How does a binder grip the exposed edge of a β-strand? The backbone there needs hydrogen-bond partners, while the greasy side chains around it need cover from water. That is the problem posed by this site on a bacterial peptidase A2 domain-containing protein, and the binder facing it is a nanobody. All structures and outcomes here come from computed models of the complex and assessments of their interfaces, not from measurement.

Target sequence: MGQFRVDLILHPRNGRAARTMEALVDTGAAYTIVPQPVLESLGCEPLRSQRVVLADGRIEEWSVTQMDVECEGRRATTPILMGPATAQALLGATTLEELGLGIDPLNRRLVPVDLHLA

Starting nanobody: DVQLVESGGGLVQPGGSLRLSCVASGFTFSSYAMGWVRQAPGKGLEWVSDILVNGATAYADSVKGRFAISRDNAKNTLYLQMNRLKPEDTAVYYCARHSGSGDVVPIDDLEIAGQGTQVTVSS

Here is the predicted structure of the unmutated complex.
């Protein structure tokens, strides 16, 4: 599955300035992942815990937060896994669905889902 | 549509072995973390094991050391080798697809699409 990067705008609810960061589009990831220091700088707080299996097979509990994000001019509230400082930012499947976006695999870009042609 | 077809279950004595298979279709198998869950009579679903896209494996404590998960991406098939089976392993076993990538997989984000395969360990 081809992967590509997009700009993701993080919109805090607390009057702080929005932050843009590059994220890897990964429809194999259920949740969007953002490094925890980035989310903390925007005033995000943990809302719940989520058990995850890491790349080395370990089971850990990570925090989940929620915030507005914007990609390709579309904005939605989405859950975000608060990853370690070194985590790669990922734009996951749940967030893409909430934004109404899908992948055009031929051109490696995001497209509106509402354009379902028979 | 996602399709998962489990097989390989049966009746076995304590201490015995079984190998479960799950043939997948309707998605790019090699791009998803996969796992096994089980449901004992009268109980809820219990996570058993995961295998990530990169090949890393994880197991519930109750099966660690006795079960081995593996996959064959060329055959779109997931396996569970179950050794030293105990009566408490009796359950319907389901193959599950995770929504997560191979790097970080939420343990409880599972999609079951098949009928499962019955494993009965009888003393």
């Amino acid at each position: 599955m081809g992967q590509f990067r997009v700009d993701l705008i993080l919109h805090p609810r607390n009057g702080r300035a929005a932050r843009t960061m590059e994220a890897l589009v990964d429809t194999g990831a259920a949740y969007t992942i953002v490094p925890q220091p980035v989310l903390e700088s925007l005033g995000c707080e943990p809302l719940r815990s989520q058990r995850v299996v890491l790349a080395d097979g370990r089971i850990e509990e990570w925090s989940v937060t929620q915030m507005d994000v914007e990609c390709e001019g579309r904005r939605a509230t989405t859950p975000i896994l608060m990853g370690p400082a070194t985590a790669q930012a990922l734009l996951g499947a749940t967030t893409l669905e909430e934004l109404g976006l899908g992948i055009d695999p031929l051109n490696r870009r995001l497209v509106p889902v509402d354009l379902h042609l028979a | 549509d996602v399709q998962l077809v489990e097989s390989g279950g049966g009746l076995v004595q304590p201490g015995g072995s079984l190998r479960l298979s799950c043939v997948a279709s309707g998605f790019t198998f090699s791009s998803y973390a996969m796992g096994w869950v089980r449901q004992a009579p009268g109980k809820g679903l219990e996570w058993v094991s995961d295998i990530l896209v990169n090949g890393a494996t994880a197991y519930a404590d109750s099966v660690k050391g006795r079960f081995a998960i593996s996959r064959d991406n060329a055959k779109n098939t997931l396996y569970l080798q179950m050794n030293r089976l105990k009566p408490e392993d009796t359950a319907v076993y389901y193959c599950a697809r995770h929504s997560g990538s191979g790097d970080v997989v939420p343990i409880d984000d599972l999609e079951i699409a098949g009928q499962g395969t019955q494993v009965t360990v009888s003393s």

Numbering runs sequentially along each chain, not by an antibody scheme. In the starting model, the nanobody's long third loop lies along the strand, with its Asp103, Val105 and Ile107 making backbone hydrogen bonds to target Ala55, Val53 and Arg51. Each mutant is built from the current lead, initially this design, and compared with it. All replacements are in the binder.

## Position 107

Binder Ile107 pairs with the backbone of target Arg51 and also rests against that residue. What does leucine in place of Ile107 do?

The replacement is computed to be unfavorable, and the starting design stays. The mutant has no reliable pose. Since the two side chains are the same size, shape may matter: isoleucine branches next to the backbone, which suits an extended strand.

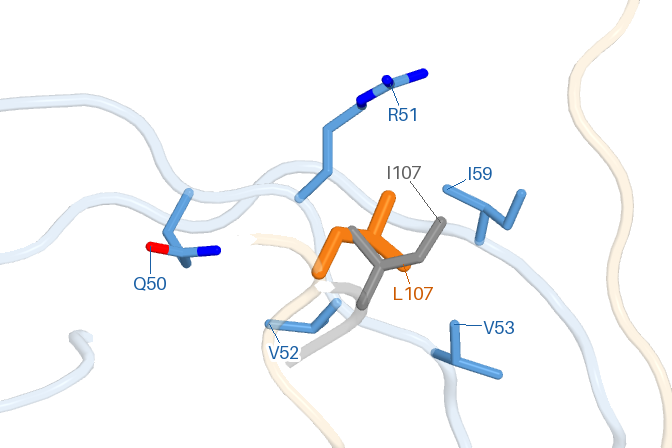
Leucine in place of Ile107, with the old side chain gray, the new one orange, and target residues including Arg51 and Val53 blue. These views use one predicted model apiece and draw its polar contacts as dashes; the description keeps to bonds found in a majority of the models.

## Positions 56 and 107

Binder Ala56 only grazes target Ala55, Asp56 and Gly57. What happens when glycine in place of Ala56 accompanies leucine in place of Ile107, the partner of target Arg51?

This pair is computed to be strongly unfavorable and is dropped. No dependable pose emerges. Glycine may loosen its loop, adding to the cost of leucine.

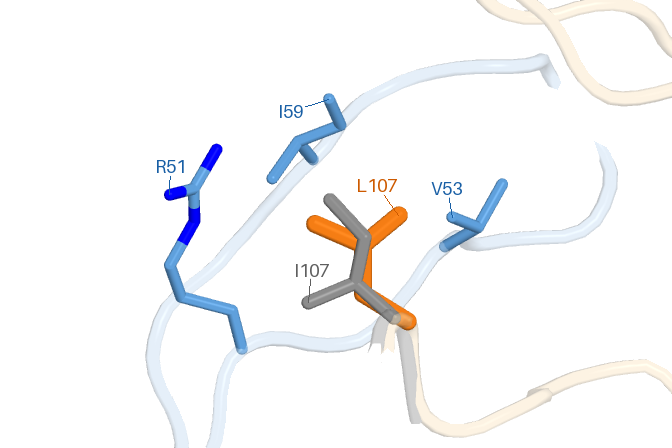
Leucine in place of Ile107, beside target Arg51, Val53 and Ile59.

## A ring at 107

How does tyrosine in place of Ile107 fare against target Arg51?

It is computed to be highly unfavorable, so isoleucine remains. The placement is too uncertain to read contacts from, but tyrosine, like leucine, lacks isoleucine's early branch, and its bulk may be a further burden.

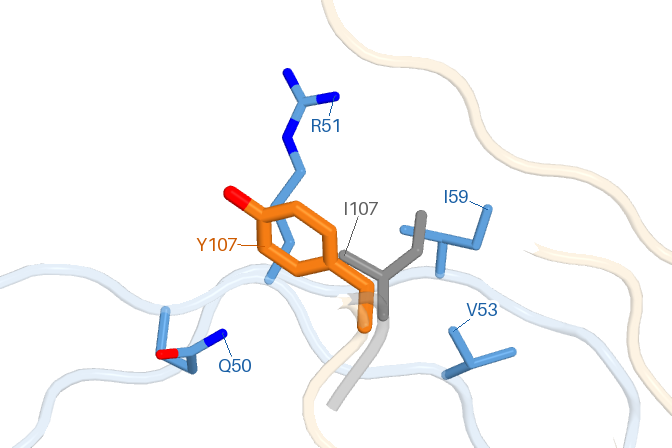
Tyrosine in place of Ile107, near target Gln50, Arg51, Val53 and Ile59.

## Positions 108 and 109

Binder Asp108 hydrogen-bonds to target Gln50, and binder Asp109 brushes target Ala30. What follows from leucine in place of Asp108 and methionine in place of Asp109?

The result is computed to be very unfavorable, and both aspartates stay. The model cannot place this mutant with confidence. Losing a polar contact or exposing greasy groups could be responsible, but the replacements cannot be judged separately.

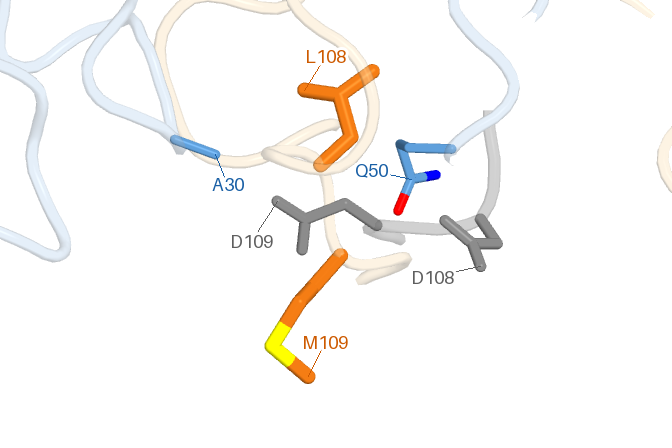
Leucine in place of Asp108 and methionine in place of Asp109, overlaid on the earlier pose near target Ala30 and Gln50.

## Position 101

Binder Ser101 makes a backbone hydrogen bond to target Gly28. What is the effect of glycine in place of Ser101?

Glycine is computed to be favorable, and this mutant becomes the current lead. The same bond persists, so contacts do not explain the gain. Perhaps glycine lets the loop turn with less strain.

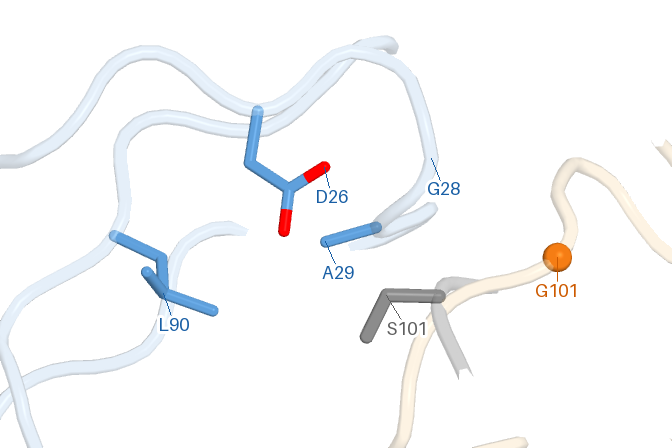
Glycine in place of Ser101, near target Asp26, Gly28, Ala29 and Leu90.

## Positions 101, 107 and 109

Binder Gly101 and Ile107 bond to target Gly28 and Arg51, while binder Asp109 lightly meets target Ala30. What about valine in place of Gly101, alanine in place of Ile107 and glycine in place of Asp109?

Together they are computed to be strongly unfavorable, and none is kept. Without a trustworthy pose, one can only suspect a stiffer turn or lost packing against Arg51.

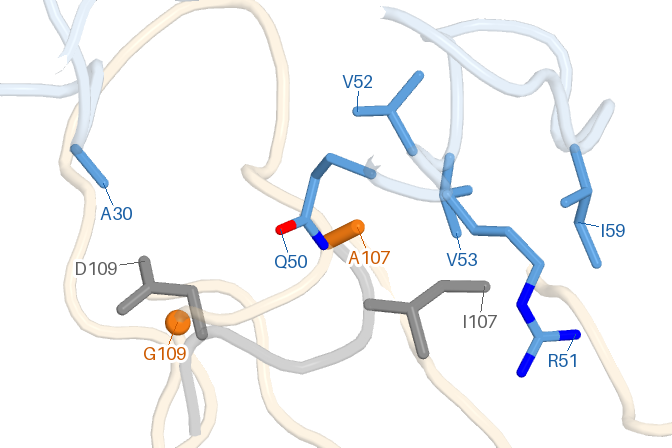
Alanine in place of Ile107 and glycine in place of Asp109, overlaid on the earlier pose near target Ala30, Gln50 and Arg51.

## Positions 99 and 105

Binder Ser99 skims target Thr27 and Ala30, and binder Val105 pairs with the backbone of target Val53. What comes of methionine in place of Ser99 and tyrosine in place of Val105?

This mutant is computed to be highly favorable and takes over as the current lead. Tyr105 keeps the backbone bond and now lies against Val53, while Met99 only brushes target Gly28 and Ala29. Binder Trp47 also reaches Val53, binder Pro106 meets target Val52, and binder Asp108 hydrogen-bonds to target Tyr31, although binder Val104 leaves target Leu54. Better burial of Val53 is a plausible reason, but this mutant alone cannot apportion the credit.

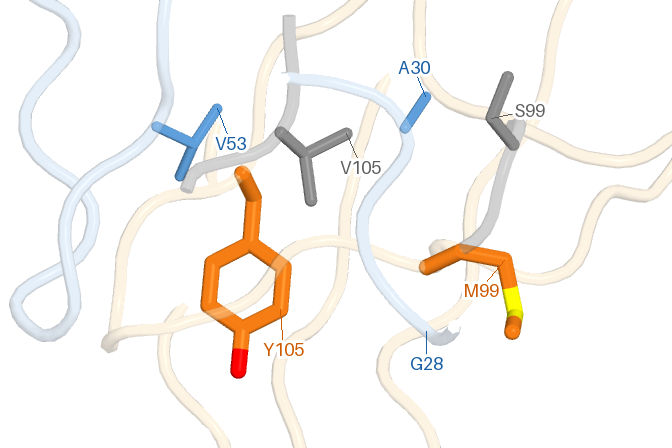
Tyrosine in place of Val105 and methionine in place of Ser99, with target Gly28, Ala30 and Val53.

## Positions 54, 99 and 104

Binder Asn54 hydrogen-bonds to the backbone of target Ala55, binder Met99 grazes target Gly28 and Ala29, and binder Val104 nestles against target Val52 and Trp62. How do phenylalanine in place of Asn54, leucine in place of Met99 and serine in place of Val104 fare?

The combination is computed to be very unfavorable and is discarded. Its pose is uncertain. Phenylalanine cannot make asparagine's side-chain bond, and serine poorly matches a greasy patch, so either could contribute.

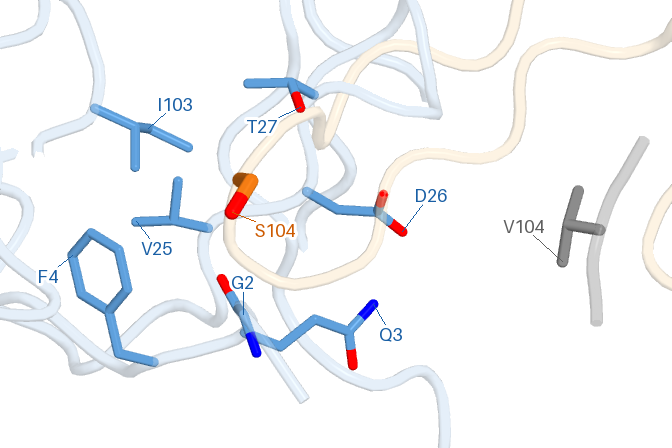
Serine in place of Val104, overlaid on the earlier pose, with target residues including Phe4, Val25, Asp26 and Thr27.

## Position 105

Binder Tyr105 both bonds to and covers target Val53. What does phenylalanine in place of Tyr105, which removes the hydroxyl, do?

The change is computed to be strongly unfavorable, and tyrosine stays. Phenylalanine retains both the backbone bond and the packing, so these contacts leave the loss unexplained.

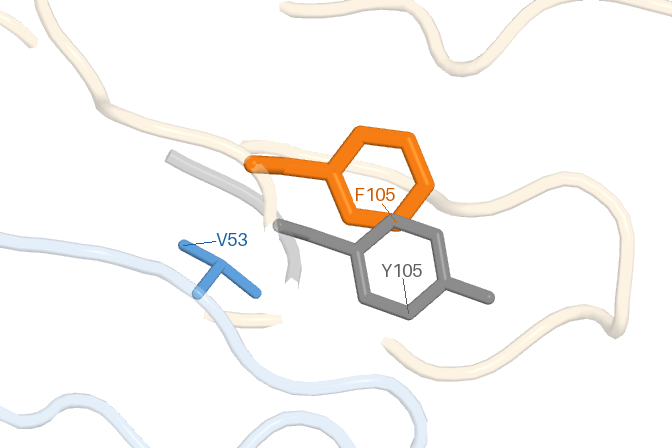
Phenylalanine in place of Tyr105, beside target Val53.

## Position 103

Binder Asp103 sits against target Ala55 and pairs with its backbone. What happens with asparagine in place of Asp103?

Computed to be favorable, this mutant becomes the current lead. Asn103 makes the same contacts. A neutral amide may be easier to bury, or may avoid repulsion from nearby target Asp56.

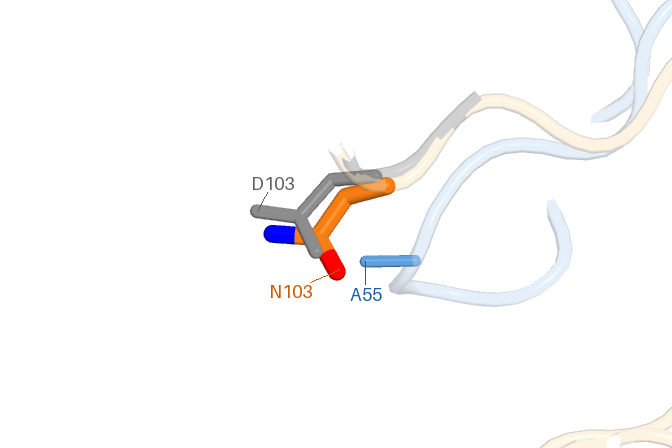
Asparagine in place of Asp103, beside target Ala55.

## Positions 50, 59 and 110

Binder Asp50 and Tyr59 make glancing contact with target Val53 and Ile59, respectively, and binder Leu110 has no consistent target partner. What about serine in place of Asp50, methionine in place of Tyr59 and phenylalanine in place of Leu110?

The trio is computed to be favorable, and all three enter the current lead. Met59 only grazes target Ile59, and the other two make no lasting target contact. The benefit may arise within the nanobody, and no single replacement can claim it.

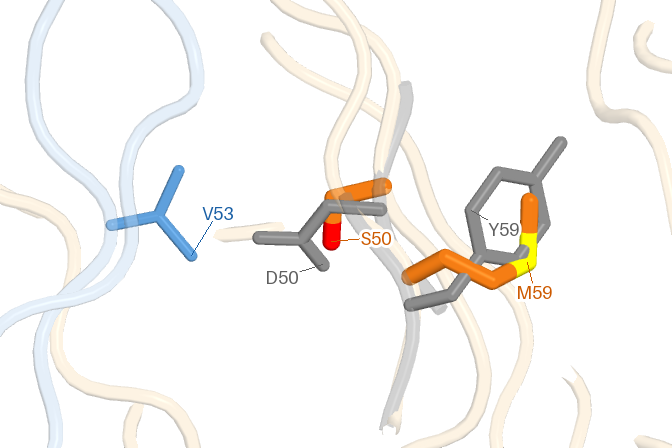
Methionine in place of Tyr59 and serine in place of Asp50, with target Val53.

## Position 105 in a new setting

Binder Tyr105 still bonds to and covers target Val53. How does phenylalanine in place of Tyr105 fare in this updated nanobody?

Again it is computed to be highly unfavorable and is not kept. Its own contacts survive, but its neighbors shift. Binder Trp47, Asn103 and Pro106 lose packing against target Val53, Ala55 and Val52, while binder Val104 gains target Ile33 and Leu54, and binder Ile107 gains Val53. The hydroxyl seems to matter, though no target partner for it is evident.

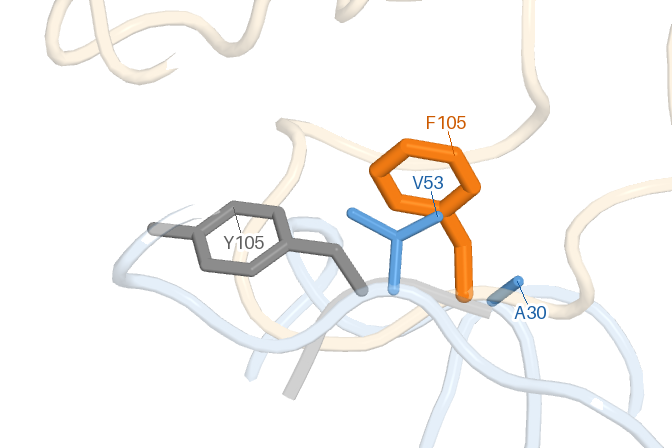
Phenylalanine in place of Tyr105, with target Ala30 and Val53.

## Position 104

Binder Val104 rests on target Val52 and Trp62. What does a longer side chain, methionine in place of Val104, bring?

The replacement is computed to be very unfavorable, so valine stays. Methionine keeps both partners and adds target Ile33 and Leu81, and binder Asp108 gains a bond to target Gln50. However, binder Trp47 and Tyr105 stop covering target Val53, and Asp108 loses its packing against target Tyr31. The extra length may push the loop out of position.

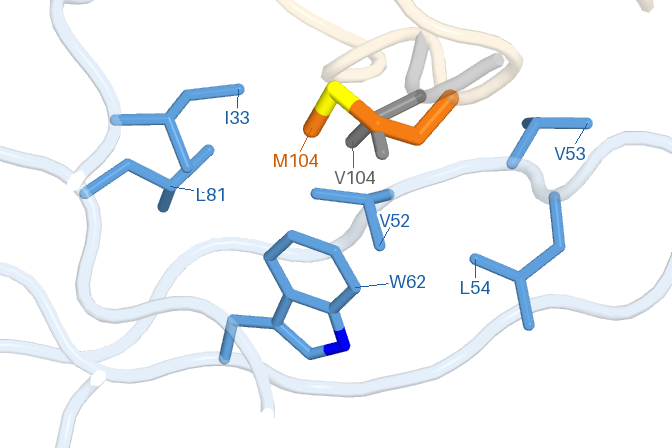
Methionine in place of Val104, among target residues including Ile33, Val52, Trp62 and Leu81.

## Another pairing at 99 and 105

Binder Met99 now lies against target Gly28, and binder Tyr105 against target Val53. What follows from serine in place of Met99 and leucine in place of Tyr105?

This mutant is computed to be strongly unfavorable, leaving the current lead unchanged. Ser99 meets target Ala30, and Leu105 keeps only the backbone bond. Binder Trp47 and Ala56 lose target Val53 and Asp56, and binder Gly100 loses its bond to Gly28. Uncovering Val53 may be part of the cost.

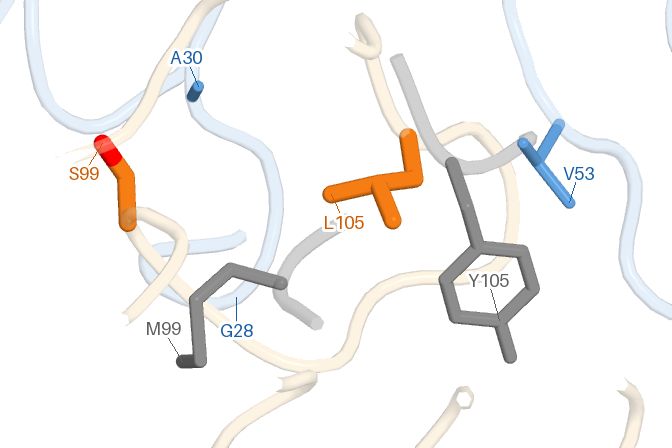
Leucine in place of Tyr105 and serine in place of Met99, with target Gly28, Ala30 and Val53.

## Valine at 105

What if valine in place of Tyr105 restores the original partner of target Val53, while binder Met99 stays?

The reversal is computed to be highly unfavorable and is dropped. Valine bonds to Val53 without covering it. Binder Trp47, Leu52 and Ala56 lose packing against target Val53, Ala55 and Asp56, although binder Gly101 and Gly102 gain backbone bonds to target Gly28 and binder Val104 reaches target Ile33. This isolates tyrosine's importance and suggests that it contributes much of the earlier paired gain.

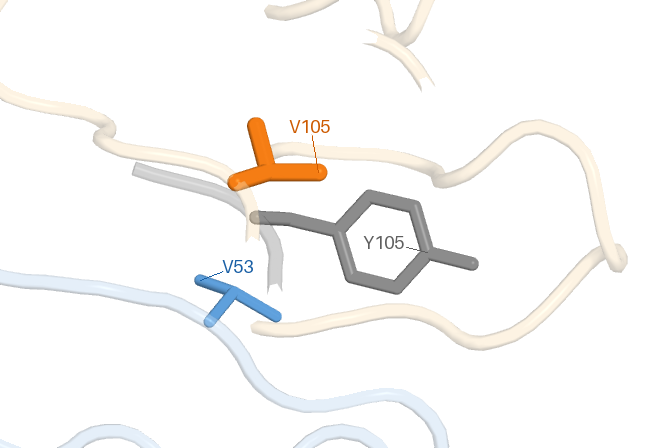
Valine in place of Tyr105, beside target Val53.

The best design carries serine in place of Asp50, methionine in place of both Tyr59 and Ser99, glycine in place of Ser101, asparagine in place of Asp103, tyrosine in place of Val105 and phenylalanine in place of Leu110. It is computed to be far more favorable than the start, with a confidently predicted interface.

Final nanobody: DVQLVESGGGLVQPGGSLRLSCVASGFTFSSYAMGWVRQAPGKGLEWVSSILVNGATAMADSVKGRFAISRDNAKNTLYLQMNRLKPEDTAVYYCARHMGGGNVYPIDDFEIAGQGTQVTVSS

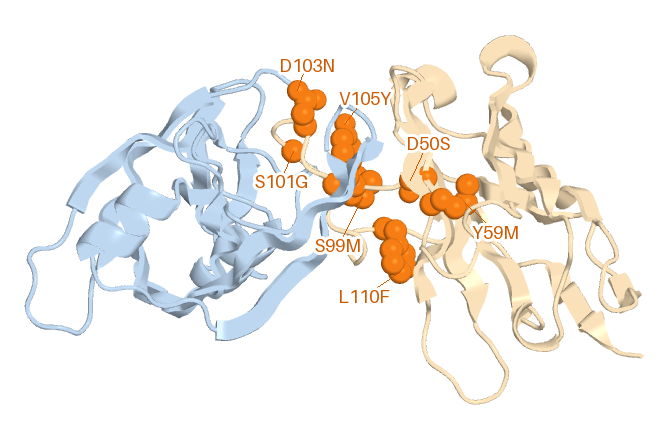
The whole final complex, with the target pale blue, the binder pale orange and side chains that differ from the start as orange spheres.

For this target, the predictions favor a loop whose positions 103, 105 and 107 pair with the backbone of target Ala55, Val53 and Arg51. Among the side chains tried, they prefer neutral asparagine at 103, compact valine at 104, tyrosine with its hydroxyl at 105 and β-branched isoleucine at 107, with glycine at 101 leading in. Around this core, binder Trp47, Leu52 and Ala58 help cover target Val53, while binder Asn54, Asp108 and Asp109 hydrogen-bond to target Ala55, Tyr31 and Ala30.

The models argue against phenylalanine or aliphatic residues at 105, leucine or tyrosine at 107, and making 108 and 109 greasy together. They also disfavor methionine at 104, where added local contacts come with a loss of packing elsewhere.